Side-chain replacements in a nanobody designed against an HMA domain-containing protein

The target is an HMA domain-containing protein from Eubacteriales.

Target sequence: MNQMLCSVSGIQNKDQKTQIKNSLNKIEGVGEVGVNLATGTLDIKYNDPATEADIKNCIENTGFKIVYE

Starting nanobody, numbered sequentially along the chain: AVQLQASGGGFVQPGGSLRLSCAASGFTRGTVAMGWFRQAPGKEREFVSYINWYDGNTYYEDSVKGRFTISRDNSKNTVYLQMNSLRAEDTATYYCAALEISRRYKKLVLYWGQGTQVTVSS

The two are predicted to dock like this:
Amino acid sequence: MNQMLCSVSGIQNKDQKTQIKNSLNKIEGVGEVGVNLATGTLDIKYNDPATEADIKNCIENTGFKIVYE
Amino acid sequence: AVQLQASGGGFVQPGGSLRLSCAASGFTRGTVAMGWFRQAPGKEREFVSYINWYDGNTYYEDSVKGRFTISRDNSKNTVYLQMNSLRAEDTATYYCAALEISRRYKKLVLYWGQGTQVTVSS
Repeated sequence: MNQMLCSVSGIQNKDQKTQIKNSLNKIEGVGEVGVNLATGTLDIKYNDPATEADIKNCIENTGFKIVYE
Repeated sequence: AVQLQASGGGFVQPGGSLRLSCAASGFTRGTVAMGWFRQAPGKEREFVSYINWYDGNTYYEDSVKGRFTISRDNSKNTVYLQMNSLRAEDTATYYCAALEISRRYKKLVLYWGQGTQVTVSS
């Protein structure tokens, strides 16, 4: 079980939270996707075949910016 | 470890204002948010507000929206809570908090400062 914890800018409402959760859940191997609106933090648990790069690319392609990882 | 020192509490009449300050030391790049919680006698500690340290995005508990404003001064590693239109139900010990992404423990770690008392009473 791999885990990515990061701080992300641009997530300001429940629709955007849902958007990023849905996008990440499409990646084969991604399990739990935690999004905290109050703090702007993501906690993503994943296994092969998902990679850290897949997750980072998904976050940024969805329109959000990773500001700490 | 992050060390937090809160100040600015006091006694104020209903409708009044107070400004809380929280100076932080020991900040790391993993310190991603700071904010405020409060605890009234006989109640659980409750969330008040957070500010994301990188983008400045703010978030408020519903009962304080429009009355409280969180802000930051990055040059001083300090957060502020401007509390306006204070009510008796705002009486509580107010705690400054910092949230860190810990790479060592692979989790979010919450650091607490000492509380500062806010009393709203006629």

All structures and effects on binding described here are computed, and none has been measured.

(1) The replacement I101->V in the binder's CDR3 is predicted to weaken binding relative to the starting design, which remains the baseline. I101 rests against target L5, C6 and Y68. Valine is one carbon smaller and may fill this largely hydrophobic patch less well, although the variant yields no reliable pose to confirm it.

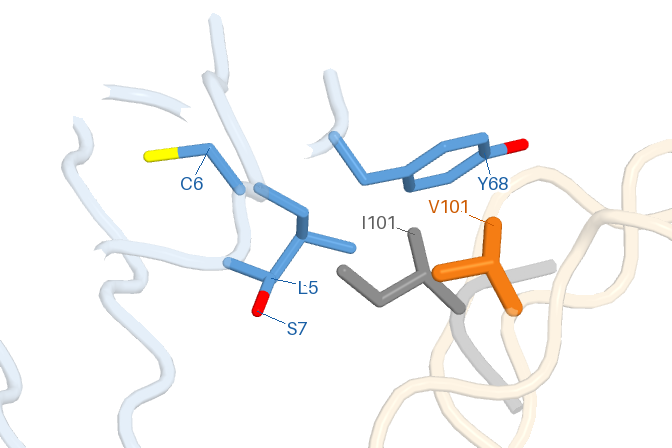
I101->V overlaid on the earlier pose, with the old side chain gray, the new one orange, and target L5, C6, S7 and Y68 blue. Only one of the repeated predictions is pictured each time, with dashes for its possible hydrogen bonds; the discussion ignores those that don't recur across predictions.

(2) With R29->H/A33->G in CDR1, predicted affinity decreases. In the baseline, R29 lies against target Y68 and A33 against target T39. Histidine has less reach and glycine lacks alanine's methyl group, so either contact could suffer, but the variant cannot be placed with confidence.

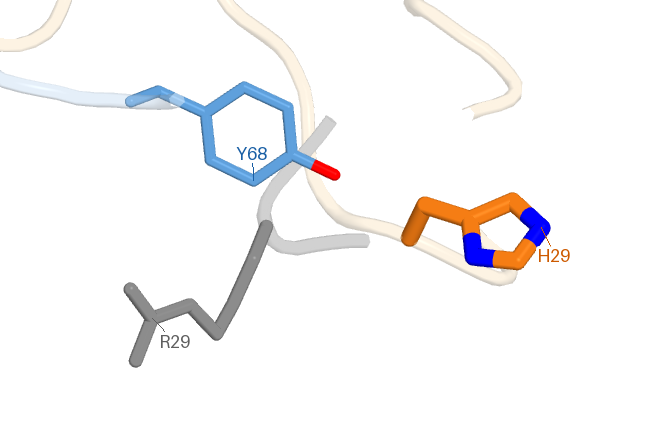
R29->H overlaid on the earlier pose, beside target Y68.

(3) D55->R/I101->Q is predicted to be harmful. D55 in CDR2 touches target S9, and arginine reverses its charge while adding bulk. Glutamine brings a polar amide to the patch formed by target L5, C6 and Y68. Either could be responsible, and the new contacts are uncertain.

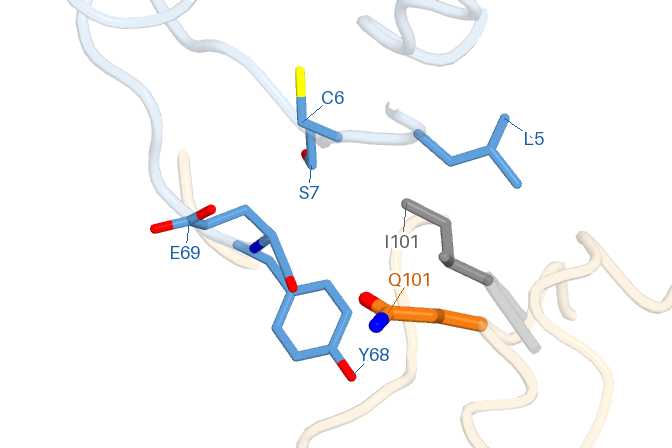
I101->Q overlaid on the earlier pose, among target L5, C6, S7, Y68 and E69.

(4) K106->R in CDR3 is predicted to be harmless, but offers no gain and is not kept. K106 hydrogen-bonds to target Q3 through its own backbone, while R106 bonds to the backbone of Q3. Preserving both the charge and a link to Q3 may explain the tolerance.

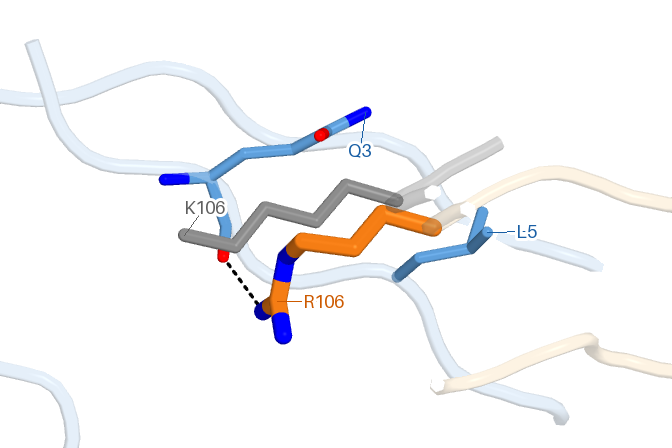
K106->R beside target Q3 and L5.

(5) Predicted affinity decreases with V32->Y in CDR1. The valine sits against target S7 and Y68, where a large aromatic ring may not fit. No dependable pose emerges, so crowding is only an inference.

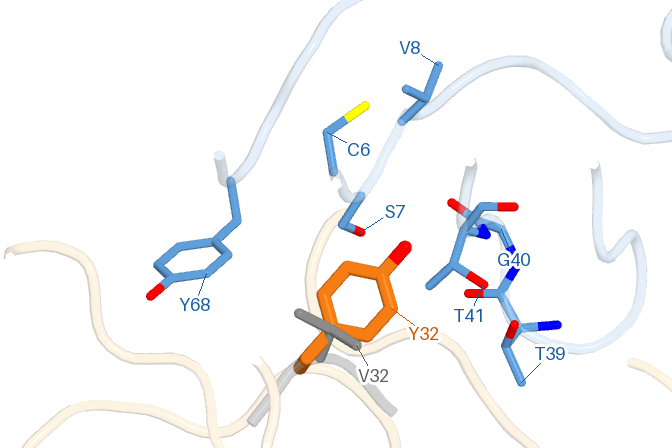
V32->Y overlaid on the earlier pose, with target C6, S7, V8, T39, G40, T41 and Y68.

(6) The pair D55->S/L99->Y is predicted to weaken binding. Serine removes the carboxylate next to target S9, while tyrosine enlarges a CDR3 side chain that already meets target T39. The variant's placement is uncertain, and the two effects cannot be separated.

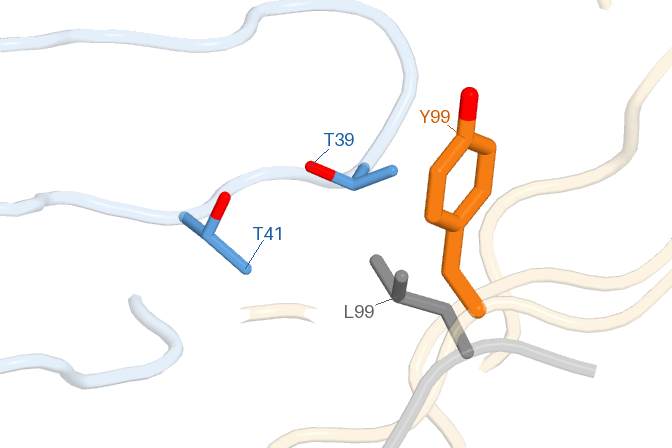
L99->Y beside target T39 and T41.

(7) R103->Y in CDR3 is predicted to be harmful. R103 hydrogen-bonds to the backbone of target L5 and E69 and also leans on E69. A rigid tyrosine with a single hydroxyl probably cannot reproduce this bridge, though its own contacts are unresolved.

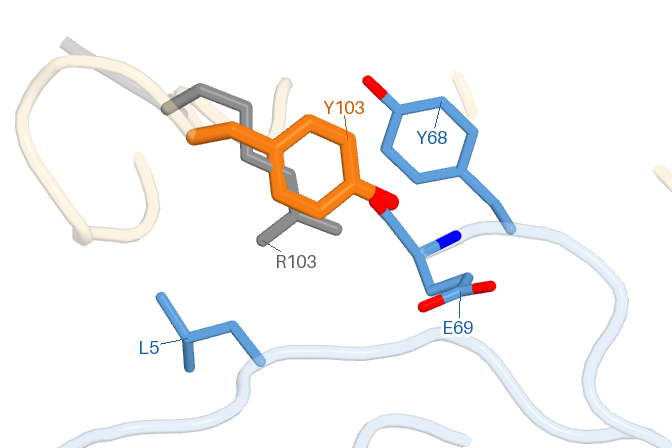
R103->Y overlaid on the earlier pose, near target L5, Y68 and E69.

(8) For I101->L/K106->R, predicted affinity decreases. No trustworthy pose is available, but K106->R alone is neutral in round 4, making leucine the likelier cause. It matches isoleucine in size and differs in branching, which suggests that target L5, C6 and Y68 select for shape as well as hydrophobicity.

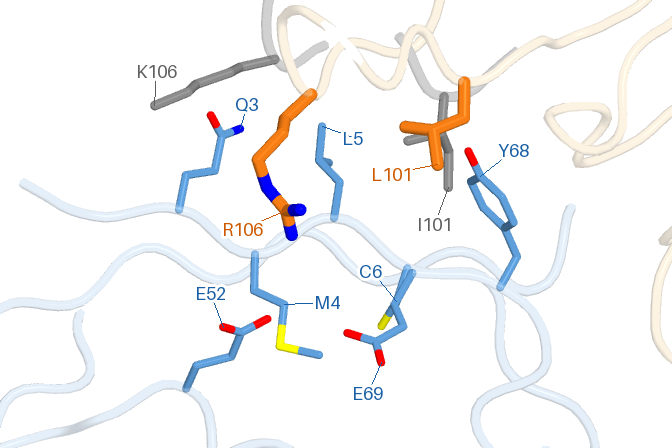
I101->L/K106->R overlaid on the earlier pose, with target residues including Q3, L5, C6 and Y68.

(9) V32->Q/Y59->L is predicted to weaken binding. Glutamine puts a longer, polar group where valine meets target S7 and Y68, and leucine removes the CDR2 ring that covers target L37 and A38. Both changes could impair packing, but the modelled complex is too uncertain to show how.

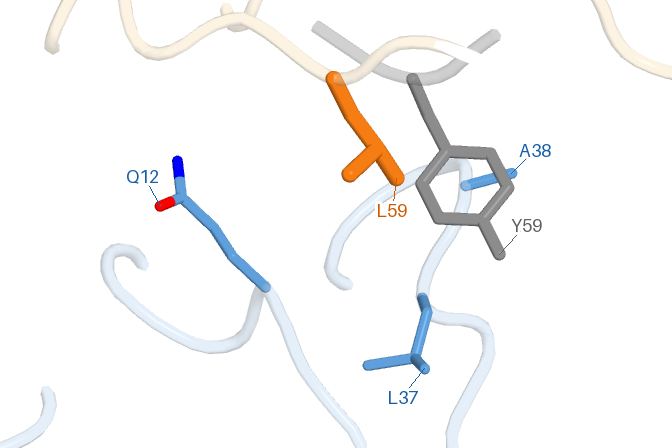
Y59->L beside target Q12, L37 and A38.

(10) N52->I in CDR2 leaves predicted affinity about unchanged, so the starting design is still the baseline. N52 hydrogen-bonds to target S7 and the T39 backbone, whereas isoleucine simply rests on T39. The pose shifts: binder V32 moves from target S7 and Y68 to T39 and T41, and binder Y50 trades its T39 contact for a hydrogen bond to the A38 backbone. These gains may offset the lost bonds.

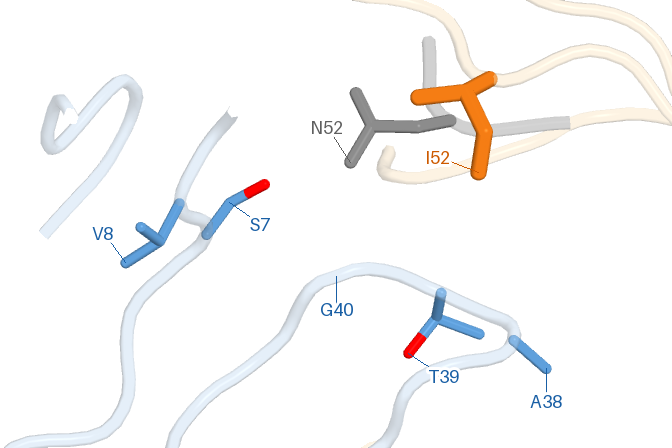
N52->I among target S7, V8, A38, T39 and G40.

(11) N52->R/L99->V is predicted to strengthen binding and becomes the baseline. In place of asparagine's bonds to target S7 and T39, R52 lies along T39 and G40 and hydrogen-bonds to the backbone of I11 and L37. Its length and multiple donors suit it to spanning these two target loops. V99 keeps leucine's contact with T39, while binder V32 leaves S7 and Y68 for T41. The arginine bridge is a plausible explanation, but neither replacement is tested alone.

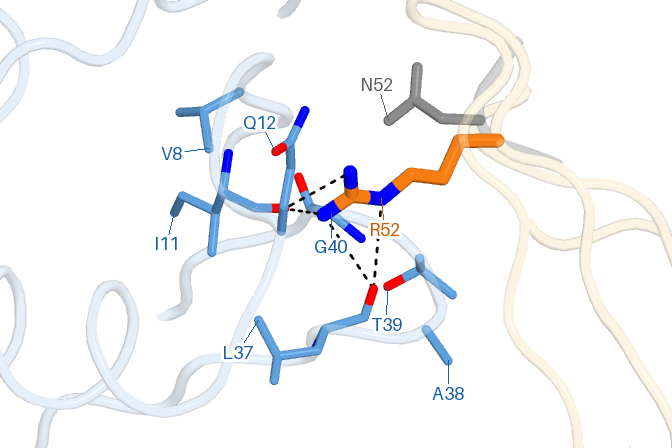
N52->R among target V8, I11, Q12, L37, A38, T39 and G40.

(12) With R29->K/T31->I in CDR1, predicted affinity increases, and both replacements are carried forward. K29 only grazes target Y68, against which arginine rests, and position 31 has no persistent target contact before or after. Binder V32 regains target S7, but the contacts otherwise do little to explain the gain.

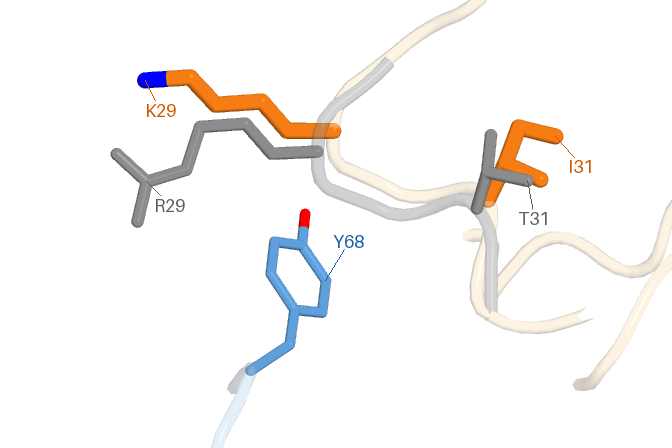
R29->K/T31->I with target Y68.

(13) L110->E in CDR3 is predicted to be helpful and joins the baseline. Neither residue makes steady contact with the target, but nearby binder L108 now reaches target N36. The effect may be indirect, perhaps through the conformation of CDR3.

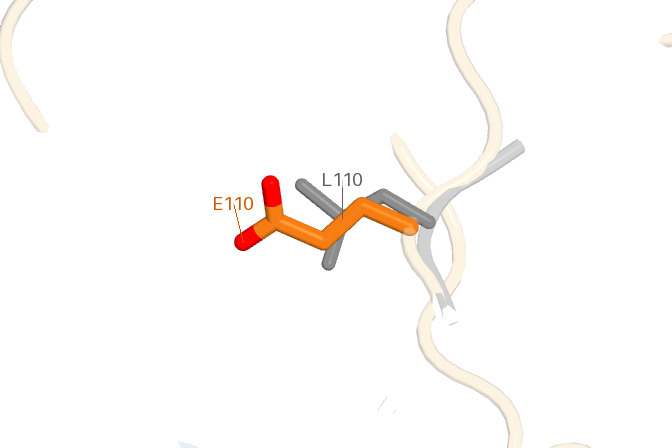
L110->E, with no target residue near enough to draw.

(14) Y54->G/K106->E is predicted to weaken binding greatly and is discarded. Y54 in CDR2 lies against target V67 and Y68, whereas glycine scarcely reaches V67. E106 retains the backbone hydrogen bond to target Q3. Elsewhere, binder V32 gains target T41, but binder D55 loses a hydrogen bond to S9 and binder L108 loses N36. The missing ring is a likely cause, although the charge reversal may contribute.

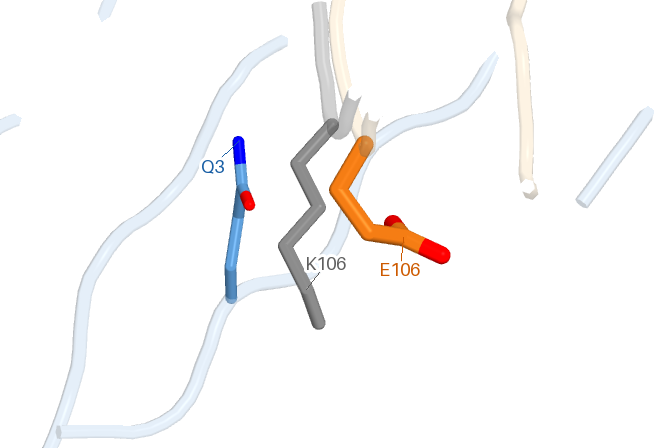
K106->E beside target Q3.

(15) Predicted affinity decreases sharply with K29->V/Y59->N. Position 29 only brushes target Y68 in either form. Y59, however, covers target Q12, L37 and A38, and the smaller asparagine holds none of them. Binder framework residue F47 also loses A38, while binder I101 gains T41. The contacts point toward the lost ring, without isolating it.

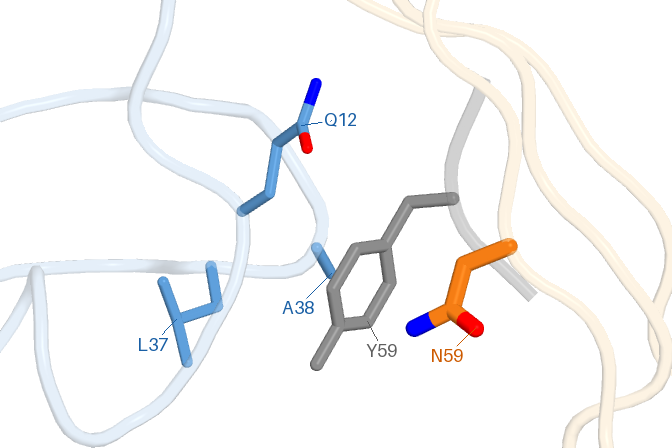
Y59->N beside target Q12, L37 and A38.

(16) R52->N/V99->L, which reverses round 11, is predicted to be very harmful. N52 returns to target S7 and T39, giving up the bridge between I11 and L37, while position 99 still touches T39. In CDR3, R103 loses its bond to target L5, K106 its bond to Q3, and L108 its contact with N36. R52 and V99 together thus appear to help seat the wider interface.

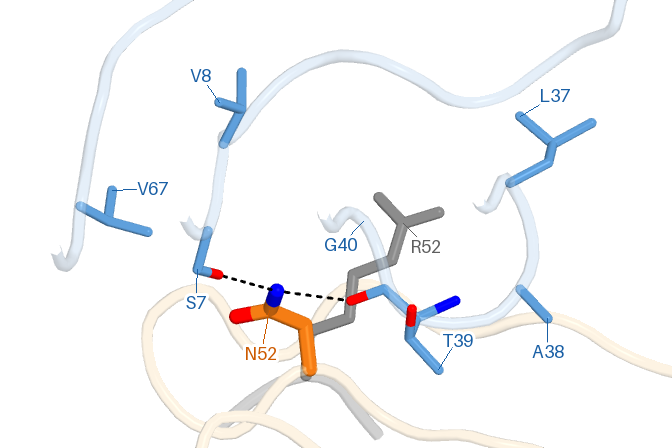
R52->N among target S7, V8, L37, A38, T39, G40 and V67.

(17) With D55->S/I101->V, predicted affinity decreases greatly. S55 still touches target S9 but lacks aspartate's hydrogen bond, and V101 keeps target L5 and Y68 but loses C6. Binder L108 also parts from N36. New hydrogen bonds from binder R52 and T58 to target Q12, and from binder N57 to the G10 backbone, apparently fail to compensate. Round 1 suggests that valine accounts for at least part of the loss.

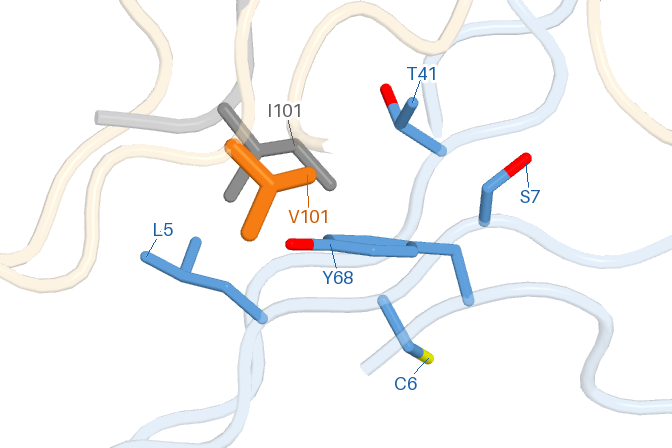
I101->V among target L5, C6, S7, T41 and Y68.

(18) L108->K in CDR3 is predicted to weaken binding, and the baseline stands. Leucine contacts target N36 and T41, whereas lysine contacts L5 and T41 and hydrogen-bonds to T41. Meanwhile, binder R103 and K106 lose their bonds to target L5 and Q3, respectively. The new bond seems to come at the expense of the loop's other anchors.

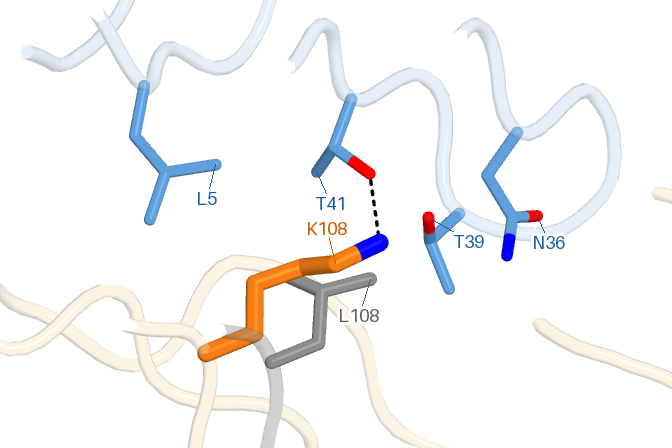
L108->K beside target L5, N36, T39 and T41.

The best design is the baseline established in round 13, carrying R29->K/T31->I/N52->R/L99->V/L110->E. It is predicted to bind far more strongly than the starting nanobody, and its interface is modelled with confidence.

Final sequence: AVQLQASGGGFVQPGGSLRLSCAASGFTKGIVAMGWFRQAPGKEREFVSYIRWYDGNTYYEDSVKGRFTISRDNSKNTVYLQMNSLRAEDTATYYCAAVEISRRYKKLVEYWGQGTQVTVSS

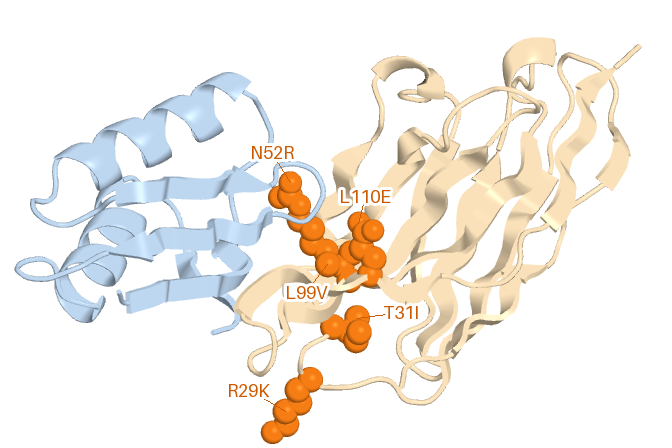
The final complex, with the target pale blue, the binder pale orange, and side chains that differ from the start as orange spheres.

The predictions favor a binder that combines hydrogen bonds to the target's backbone with closely fitted nonpolar contacts. Arginine at binder position 52, paired with valine at 99, links target I11 and L37, and arginine at 103 links L5 and E69. Isoleucine at 101 suits the patch of target L5, C6 and Y68. Tyrosines at 54 and 59 cover, respectively, the target's V67–Y68 strand and its Q12, L37 and A38 loop surface. Supporting these are a compact valine at 32, aspartate at 55 against target S9, and leucine at 108 against N36 and T41. Position 106 accepts lysine or arginine, while binder E110 and the K29/I31 pair are favored despite little direct contact.

The predictions argue against shortening or reshaping I101, placing tyrosine at 32 or 103, and introducing lysine at 108. They also disfavor removing the rings at 54 and 59 or the carboxylate at 55, although that evidence comes only from paired replacements.